The target was an SH3 domain-containing protein from Notoacmeibacter sp., possibly just one domain of it.

Target sequence: MIRLAATGVLAAALSASLMPLARAGEDVTCLRVVHVAAGDALNLRLDPDADARVVDRMAPGRHGLIRKMDVCTPQGIKASRQWCRVSHMEGGRIRIGWVKRHFIAPVPCPAAARG

Starting nanobody (VHH), numbered sequentially along the chain: QVQLVESGGGSVQAGGSLRLSCAASGNTSSISYMGWFRQAPGKEREGVAALFRAVNYTYYADSVKGRFTVSLDNAKNTVYLQMNSLKPEDTALYYCAATQKHEVYDLLDVEEYKYWGQGTQVTVSA

Predicted complex (target, then binder):
């Protein structure tokens, strides 16, 4: 009862999948700019507000690596209307700011960004 | 305040390997960027490798790409520089650096970094 039930079922050969599945950083996700016309760029803004100061610009198909830094907010509204805090890395240049979620889509990161 | 202490320097023959360590202490949770710099006699201090902690992004000087690897152990607050295929021109005093800046214009620019270690010597003989 004690040994077999605890070990056999909880041996969790099956549940090893549960805790290891919470491994942070296993799937490295980058972002690409979407819904922005060629010749235009997505503004990276200081605050999550369409009138906030622009601190960087990210042209579709011609931007550096973009990574999400936190969950997009506010939660509980339509996802496309949320704001996401992201980092934009171009070589040694790092900028951080906010974009509307509507204008970003997930893509796999290049192998170099996996580290 | 942040304190940085380097270790792992030494002498090796060309083609050899060394691993440098930099232990950070103090207000380490505020550190956003960490890097390795080097200064050969008579030369300016130059960036070698650096990382952006928040997303584990790394960036290297062209002269060391493919040979050097920077990494961070967050649990130990320690950044490492694995140096492989060492060349005599890698001979220098190696410094660990850190900064709390929100953004950086150039991860390998000396002026971006506020905190510095005392350095550890790496000597590569032909």
């Amino acid at each position: 009862m004690i040994r077999l039930a605890a070990t056999g079922v909880l041996a969790a050969a099956l549940s090893a999948s549960l805790m290891p599945l919470a491994r942070a950083g296993e799937d490295v996700t980058c972002l690409r700019v979407v819904h922005v016309a060629a010749g235009d760029a997505l503004n990276l803004r200081l605050d999550p507000d369409a009138d906030a100061r622009v601190v960087d610009r990210m042209a579709p198909g011609r931007h550096g690596l973009i990574r999400k830094m936190d969950v997009c907010t506010p939660q509980g509204i339509k996802a496309s209307r949320q704001w996401c805090r992201v980092s934009h890395m171009e070589g040694g240049r790092i900028r951080i700011g906010w974009v509307k979620r509507h204008f970003i889509a997930p893509v796999p990161c290049p192998a170099a960004a996996r580290g | 305040q942040v304190q940085l202490v380097e270790s792992g320097g030494g002498s090796v023959q060309a083609g050899g390997s060394l691993r440098l360590s930099c232990a950070a202490s103090g207000n380490t949770s505020s550190i956003s960027y960490m890097g390795w710099f080097r200064q050969a006699p008579g030369k300016e201090r130059e960036g070698v490798a650096a990382l952006f902690r928040a997303v584990n992004y790394t960036y290297y000087a062209d002269s060391v790409k493919g040979r050097f690897t920077v990494s961070l152990d967050n649990a130990k607050n320690t950044v490492y520089l694995q140096m492989n295929s060492l060349k005599p021109e890698d001979t220098a005093l190696y410094y660990c650096a850190a900064t709390q800046k929100h953004e950086v214009y150039d991860l390998l620019d000396v002026e971006e970094y506020k905190y510095w270690g005392q350095g550890t010597q790496v000597t590569v003989s032909a």

All structures and changes in binding described here were predicted by computer, not measured.

## Round 1: positions 34, 57 and 102

The starting design, as the first reference, received M34->F, Y57->T and H102->K. M34 in CDR1 had no stable contact with the target. Y57 in CDR2 lay against the target's L65, M89 and I94 and hydrogen-bonded to the backbone of its G91, while H102 in CDR3 rested on target I96.

Versus the reference, the variant was predicted to bind far more weakly and was discarded. No reliable binding arrangement emerged. Threonine is too short to cover a three-residue hydrophobic patch and reach G91, which made Y57->T a plausible cause, although the other substitutions could have contributed.

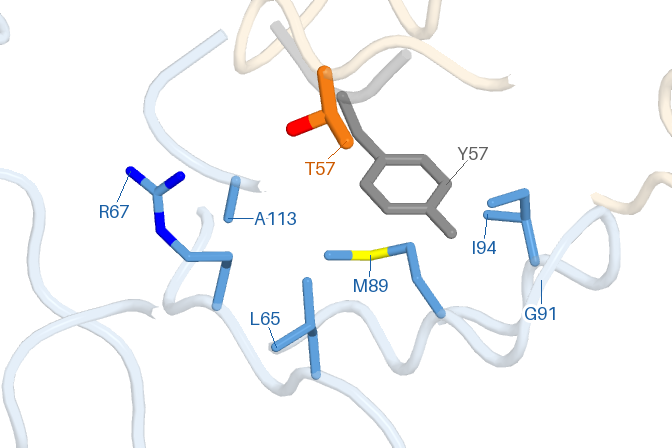
Y57->T, laid onto the reference pose near target L65, M89, G91 and I94, with the old side chain gray, the new one orange and target residues blue. Here and below, any dashes link polar atoms that lie close in one sampled model; the text goes by what most predictions agree on, which may be fewer bonds.

## Round 2: positions 57 and 105

Y57->T was paired with Y105->D. The first again removed the ring covering target L65, M89 and I94, and the second replaced a CDR3 tyrosine that leaned on target R95.

Checked in silico, the pair looked like a severe downgrade and was dropped. The variant could not be placed on the target with confidence. An aspartate beside an arginine is chemically reasonable, so suspicion fell on the substitution shared with round 1, Y57->T.

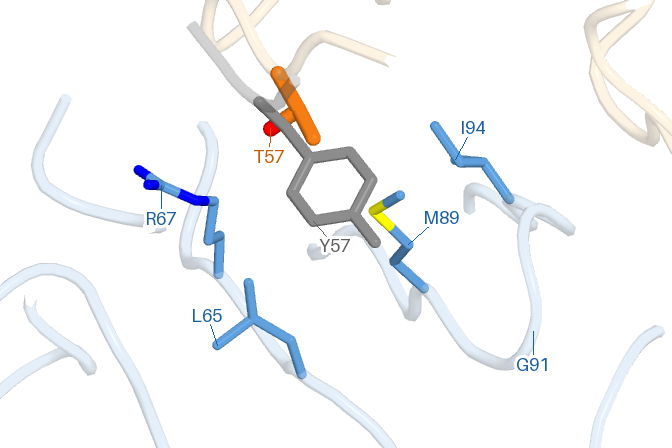
Y57->T beside target L65, R67, M89, G91 and I94.

## Round 3: positions 104 and 107

V104->P and L107->R both lay in CDR3. V104 made a backbone-to-backbone hydrogen bond with target I94, packed against that residue, and hydrogen-bonded through its backbone to R95. L107 paired its backbone with that of target G92 and touched G92 and I94.

Relative to the reference, predicted binding deteriorated sharply, and neither was kept. The complex had no dependable pose. Proline lacks an amide hydrogen and restricts the backbone, so it may have disrupted the pairing, while arginine brought charge to a nonpolar contact.

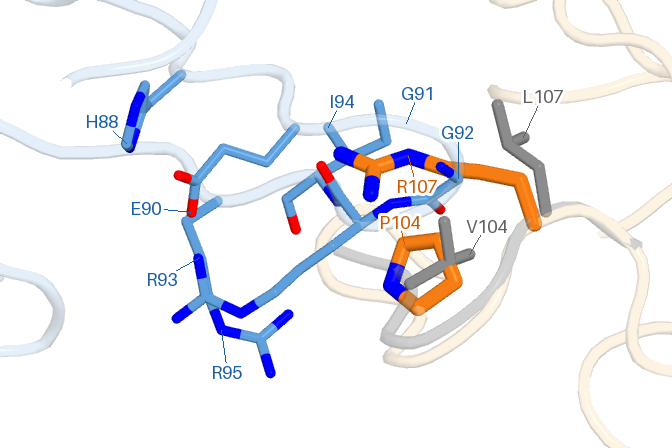
V104->P and L107->R, laid onto the reference pose along target G92, R93, I94 and R95.

## Round 4: positions 33, 57 and 103

This round combined Y33->M, Y57->L and E103->W. Y33 in CDR1 touched target I94, as did Y57 within its wider patch. E103 in CDR3 lay against target R95 and I96 and hydrogen-bonded to the I96 backbone.

With the reference as the baseline, the set greatly lowered predicted affinity and was rejected. The binder's position became uncertain. Methionine and leucine are hydrophobic but lack tyrosine's flat ring and hydroxyl, and tryptophan is much bulkier than glutamate. Any of these mismatches could have mattered.

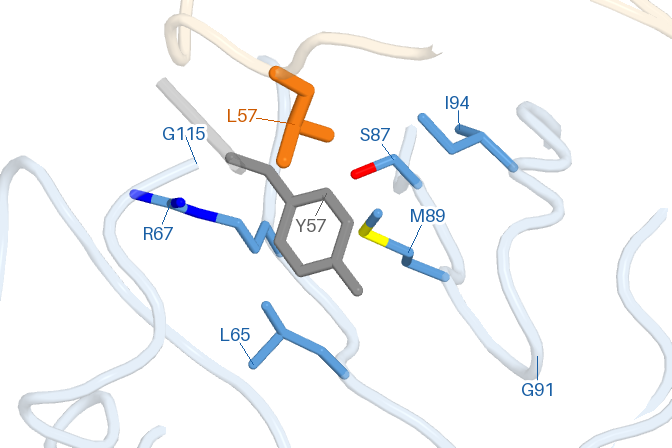
Y57->L among target L65, M89, G91 and I94.

## Round 5: positions 57, 59 and 105

The substitutions were Y57->D, Y59->E and Y105->N. Y59 in CDR2 covered target G91 and G92, adjoining the patch under Y57, and Y105 rested on target R95.

The set badly underperformed the reference in the prediction and was set aside. The nanobody was modelled in a different pose, with D57 against target S80, E59 in a salt bridge with R81, and N105 hydrogen-bonded to D49 and the backbone of A50, which it also packed against. Two carboxylates probably suited the original, largely nonpolar surface poorly, and new polar contacts elsewhere did not compensate.

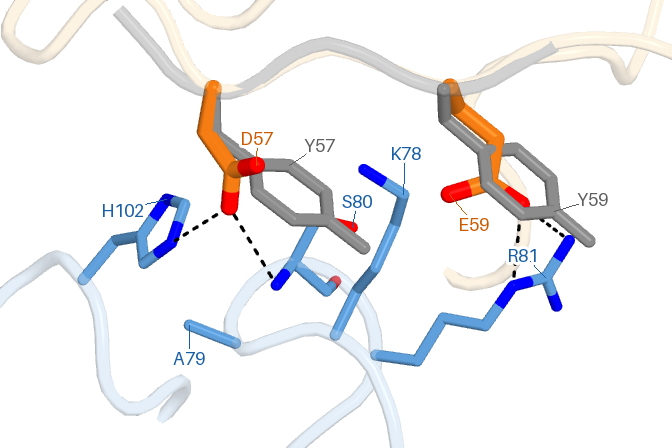
Y57->D and Y59->E, with the old binder laid onto the new pose, near target K78, A79, S80 and R81.

## Round 6: positions 57 and 105

Y57->T now came with Y105->E, replacing the tyrosine over target L65, M89 and I94 and the one beside target R95.

Carrying these, the binder formed a far weaker predicted interaction than the reference, which stayed in place. No trustworthy pose was found. All three variants containing T57 had now fared poorly with different companions, so this result said little about glutamate at 105.

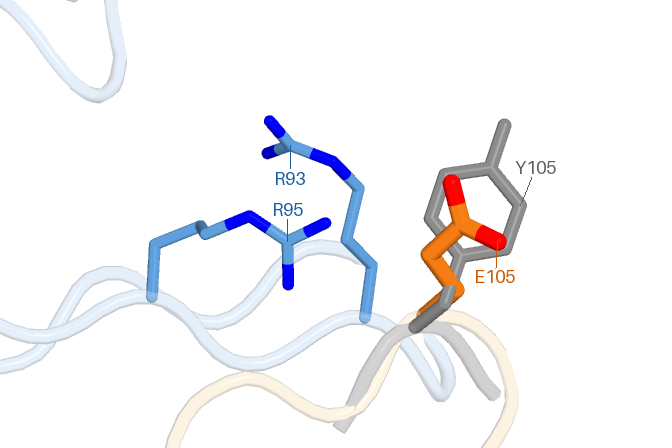
Y105->E, laid onto the reference pose beside target R93 and R95.

## Round 7: positions 59 and 105

Y59->N changed the ring over target G91 and G92, and Y105->K changed the neighbor of target R95.

Against the reference, this variant was expected to bind much more weakly and was not retained. Its placement was unresolved. Glycines leave the backbone exposed for a flat ring to lie on, a role asparagine would fill poorly. Lysine may also have been repelled by target R95 and nearby R93.

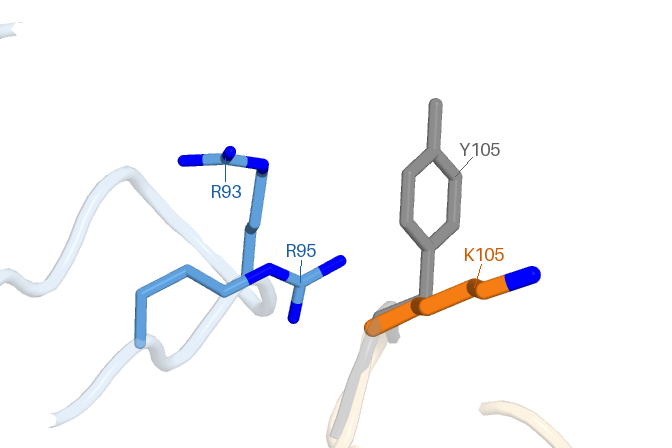
Y105->K, laid onto the reference pose beside target R93 and R95.

## Round 8: positions 33 and 52

Y33->K was combined with F52->Y. Both old residues touched target I94, and F52 in CDR2 also packed against S87 and M89.

The computed result was a major downgrade, so the reference stood. There was no credible pose to inspect. Lysine put a charge beside hydrophobic I94, and the added hydroxyl at 52 may have lacked room or a partner, but the two effects could not be separated.

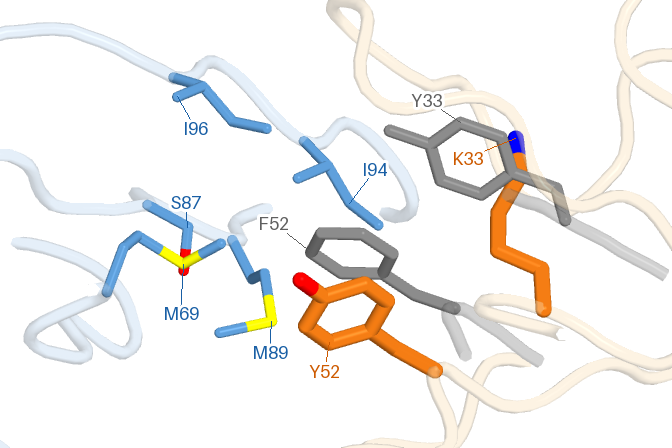
Y33->K and F52->Y near target S87, M89, I94 and I96.

## Round 9: positions 102 and 105

H102->T and Y105->D replaced the CDR3 rings resting on target I96 and R95, respectively.

Relative to the reference, predicted binding improved, and this variant became the new reference. D105 formed a salt bridge with target R95. T102 only grazed I96, and the binder's E103 lost its packing against that residue. The charge pair was the likeliest source of the gain, though T102 may have shared in it. Y105->D had also appeared in round 2, which strengthened the inference that losing Y57 had done the damage there.

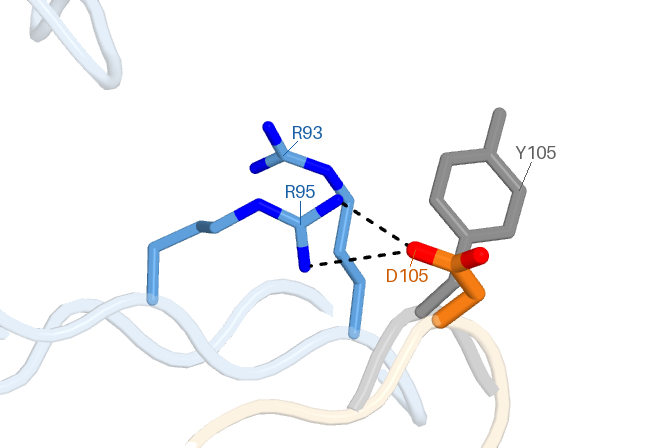
Y105->D beside target R93 and R95.

## Round 10: positions 55, 56 and 104

The reference, now carrying T102 and D105, received V55->Y, N56->T and V104->R. V55 in CDR2 packed against target R67 and M89 and hydrogen-bonded to R67 through its backbone. N56 only brushed target A113 and G115, while V104 held onto I94 and R95.

Taking the reference as the baseline, predicted affinity fell steeply, and the set was abandoned. No convincing complex emerged. Both valines had given way to much larger residues, so crowding was plausible, and R104 added positive charge near target R95.

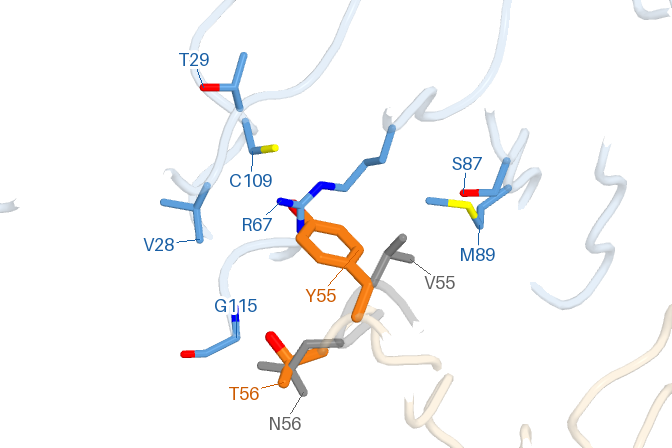
V55->Y and N56->T, laid onto the reference pose near target R67, M89 and G115.

## Round 11: positions 103 and 107

E103->Q altered the residue that lay against target R95 and hydrogen-bonded to the I96 backbone. L107->N altered the one that paired with target G92 and touched I94.

The pair fell far short of the reference in the prediction and was discarded. The pose was again uncertain. Glutamine kept roughly the shape of glutamate but gave up its charge beside an arginine, and asparagine made a hydrophobic contact polar. Either change might have loosened CDR3.

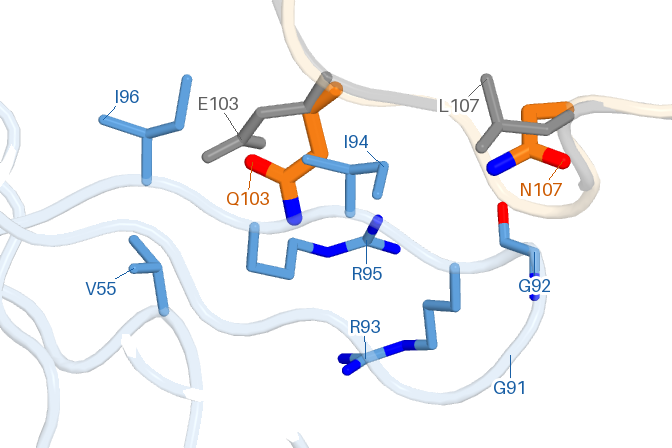
E103->Q and L107->N, laid onto the reference pose along target G92, I94, R95 and I96.

## Round 12: positions 59 and 104

Y59->H put a smaller ring at the position covering target G91 and G92. V104->L added one carbon to the residue that packed on target I94 and made backbone hydrogen bonds to I94 and R95.

With these substitutions, the modelled interaction was much weaker than that of the reference, and neither was carried forward. H59 still covered both glycines. L104 kept its backbone pairing with I94 but lost the packing and the bond to R95, and the binder's F52 lost contact with target S87. This pointed toward position 104, where compact, beta-branched valine may fit in a way that leucine, proline and arginine did not. A cost from H59 remained possible.

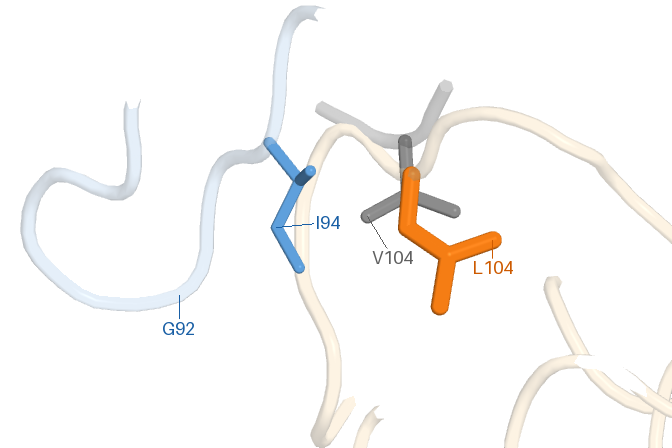
V104->L beside target G92 and I94.

## Round 13: positions 34, 106 and 109

This round introduced M34->F in CDR1 with D106->N and D109->S in CDR3. M34 and D109 had no lasting contact with the target, and D106 only skimmed its G92.

Compared with the reference, the variant was predicted to bind more tightly and took its place. N106 still only skimmed G92, and F34 and S109 made no stable target contact, so these contacts did not explain the gain. An indirect effect on loop shape was conceivable. The presence of F34 here also suggested that it had not been the main problem in round 1.

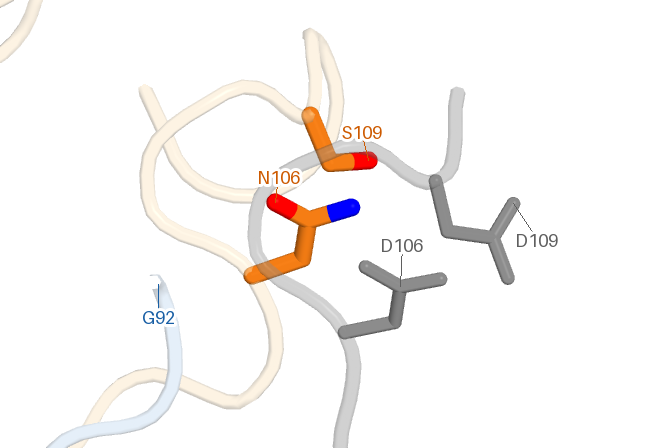
D106->N and D109->S, with target G92.

## Round 14: positions 33, 59 and 107

Y33->E, Y59->V and L107->F were made on the updated reference. Y33 touched target I94, Y59 now reached G115 as well as G91 and G92, and L107 lay on G92 and I94, its backbone bonded to G92.

In silico, the set looked like a large step down and was dropped. The binder could not be positioned reliably. Glutamate placed a charge against I94, valine offered no ring to cover the glycines, and phenylalanine may have been too bulky for the leucine's space. No single cause could be identified.

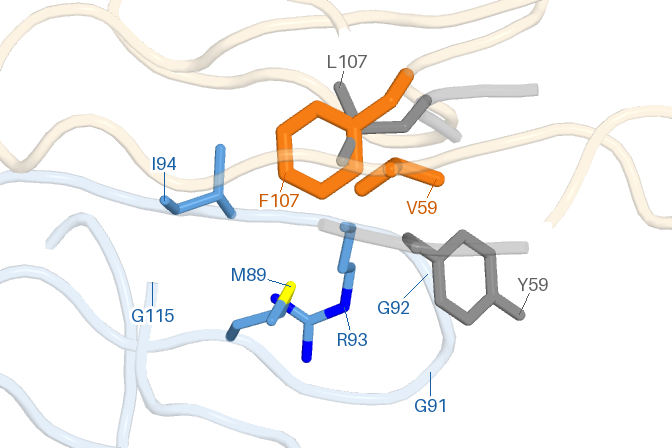
Y59->V and L107->F near target G91, G92, I94 and G115.

## Round 15: positions 55, 57 and 59

V55->A, Y57->N and Y59->V all lay in CDR2. Between them, the old residues touched target L65, R67, M89, G91, G92, I94 and G115.

Predicted binding deteriorated greatly relative to the reference, which was retained. No well-defined pose remained. All three side chains had shrunk, probably stripping away much of the loop's packing surface.

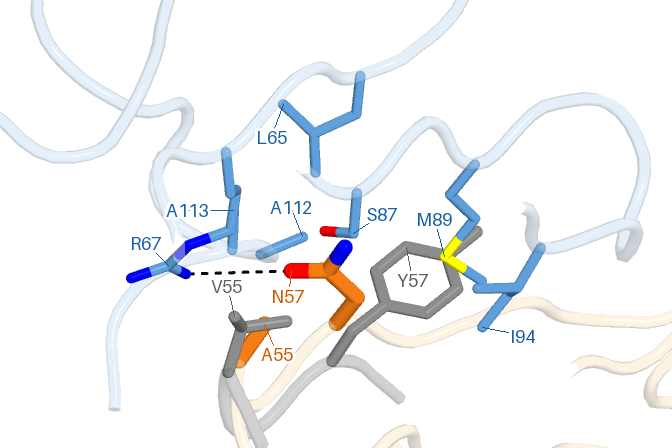
V55->A and Y57->N near target L65, R67, M89 and I94.

## The final design and the target's preferences

The best design came from round 13. It carried M34->F, H102->T, Y105->D, D106->N and D109->S, had a confidently modelled interface, and was predicted to bind far better than the starting nanobody.

Final sequence: QVQLVESGGGSVQAGGSLRLSCAASGNTSSISYFGWFRQAPGKEREGVAALFRAVNYTYYADSVKGRFTVSLDNAKNTVYLQMNSLKPEDTALYYCAATQKTEVDNLLSVEEYKYWGQGTQVTVSA

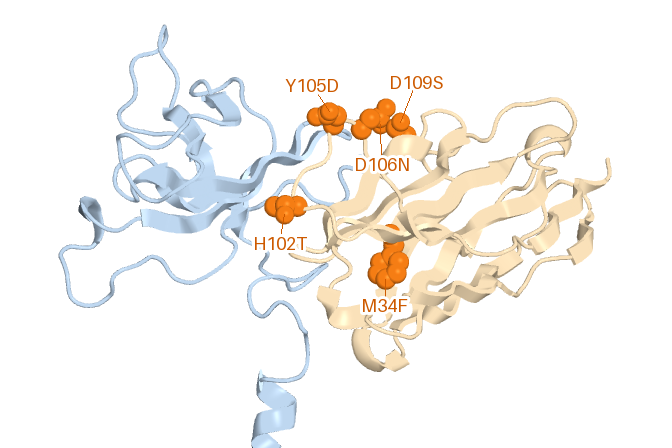
The whole final complex, with the target pale blue, the binder pale orange and side chains that differ from the start as orange spheres.

The predictions favored a nonpolar cluster around target I94, formed by the binder's Y33, F52, Y57, V104 and L107. In CDR2, they favored tyrosine at 57 to cover L65 and M89 and bond to G91, tyrosine at 59 over the glycines, and valine at 55 against R67 and M89. At the edge of the final interface, the binder's T58 paired its backbone with target G115, and framework Y60 touched R114.

In CDR3, they favored backbone pairing of V104 and L107 with target I94 and G92, acidic residues at 103 and 105 beside R95, and threonine at 102 next to I96. F34, N106 and S109 were favored as a group, for reasons the contacts left unclear.

The predictions argued against removing the aromatic rings at 33, 57 and 59, bringing charge into the nonpolar cluster, resizing the side chains at 55, 104 and 107, or placing positive charge near target R95. Because every round combined substitutions, these preferences were inferred from recurring patterns, with the most evidence behind keeping Y57.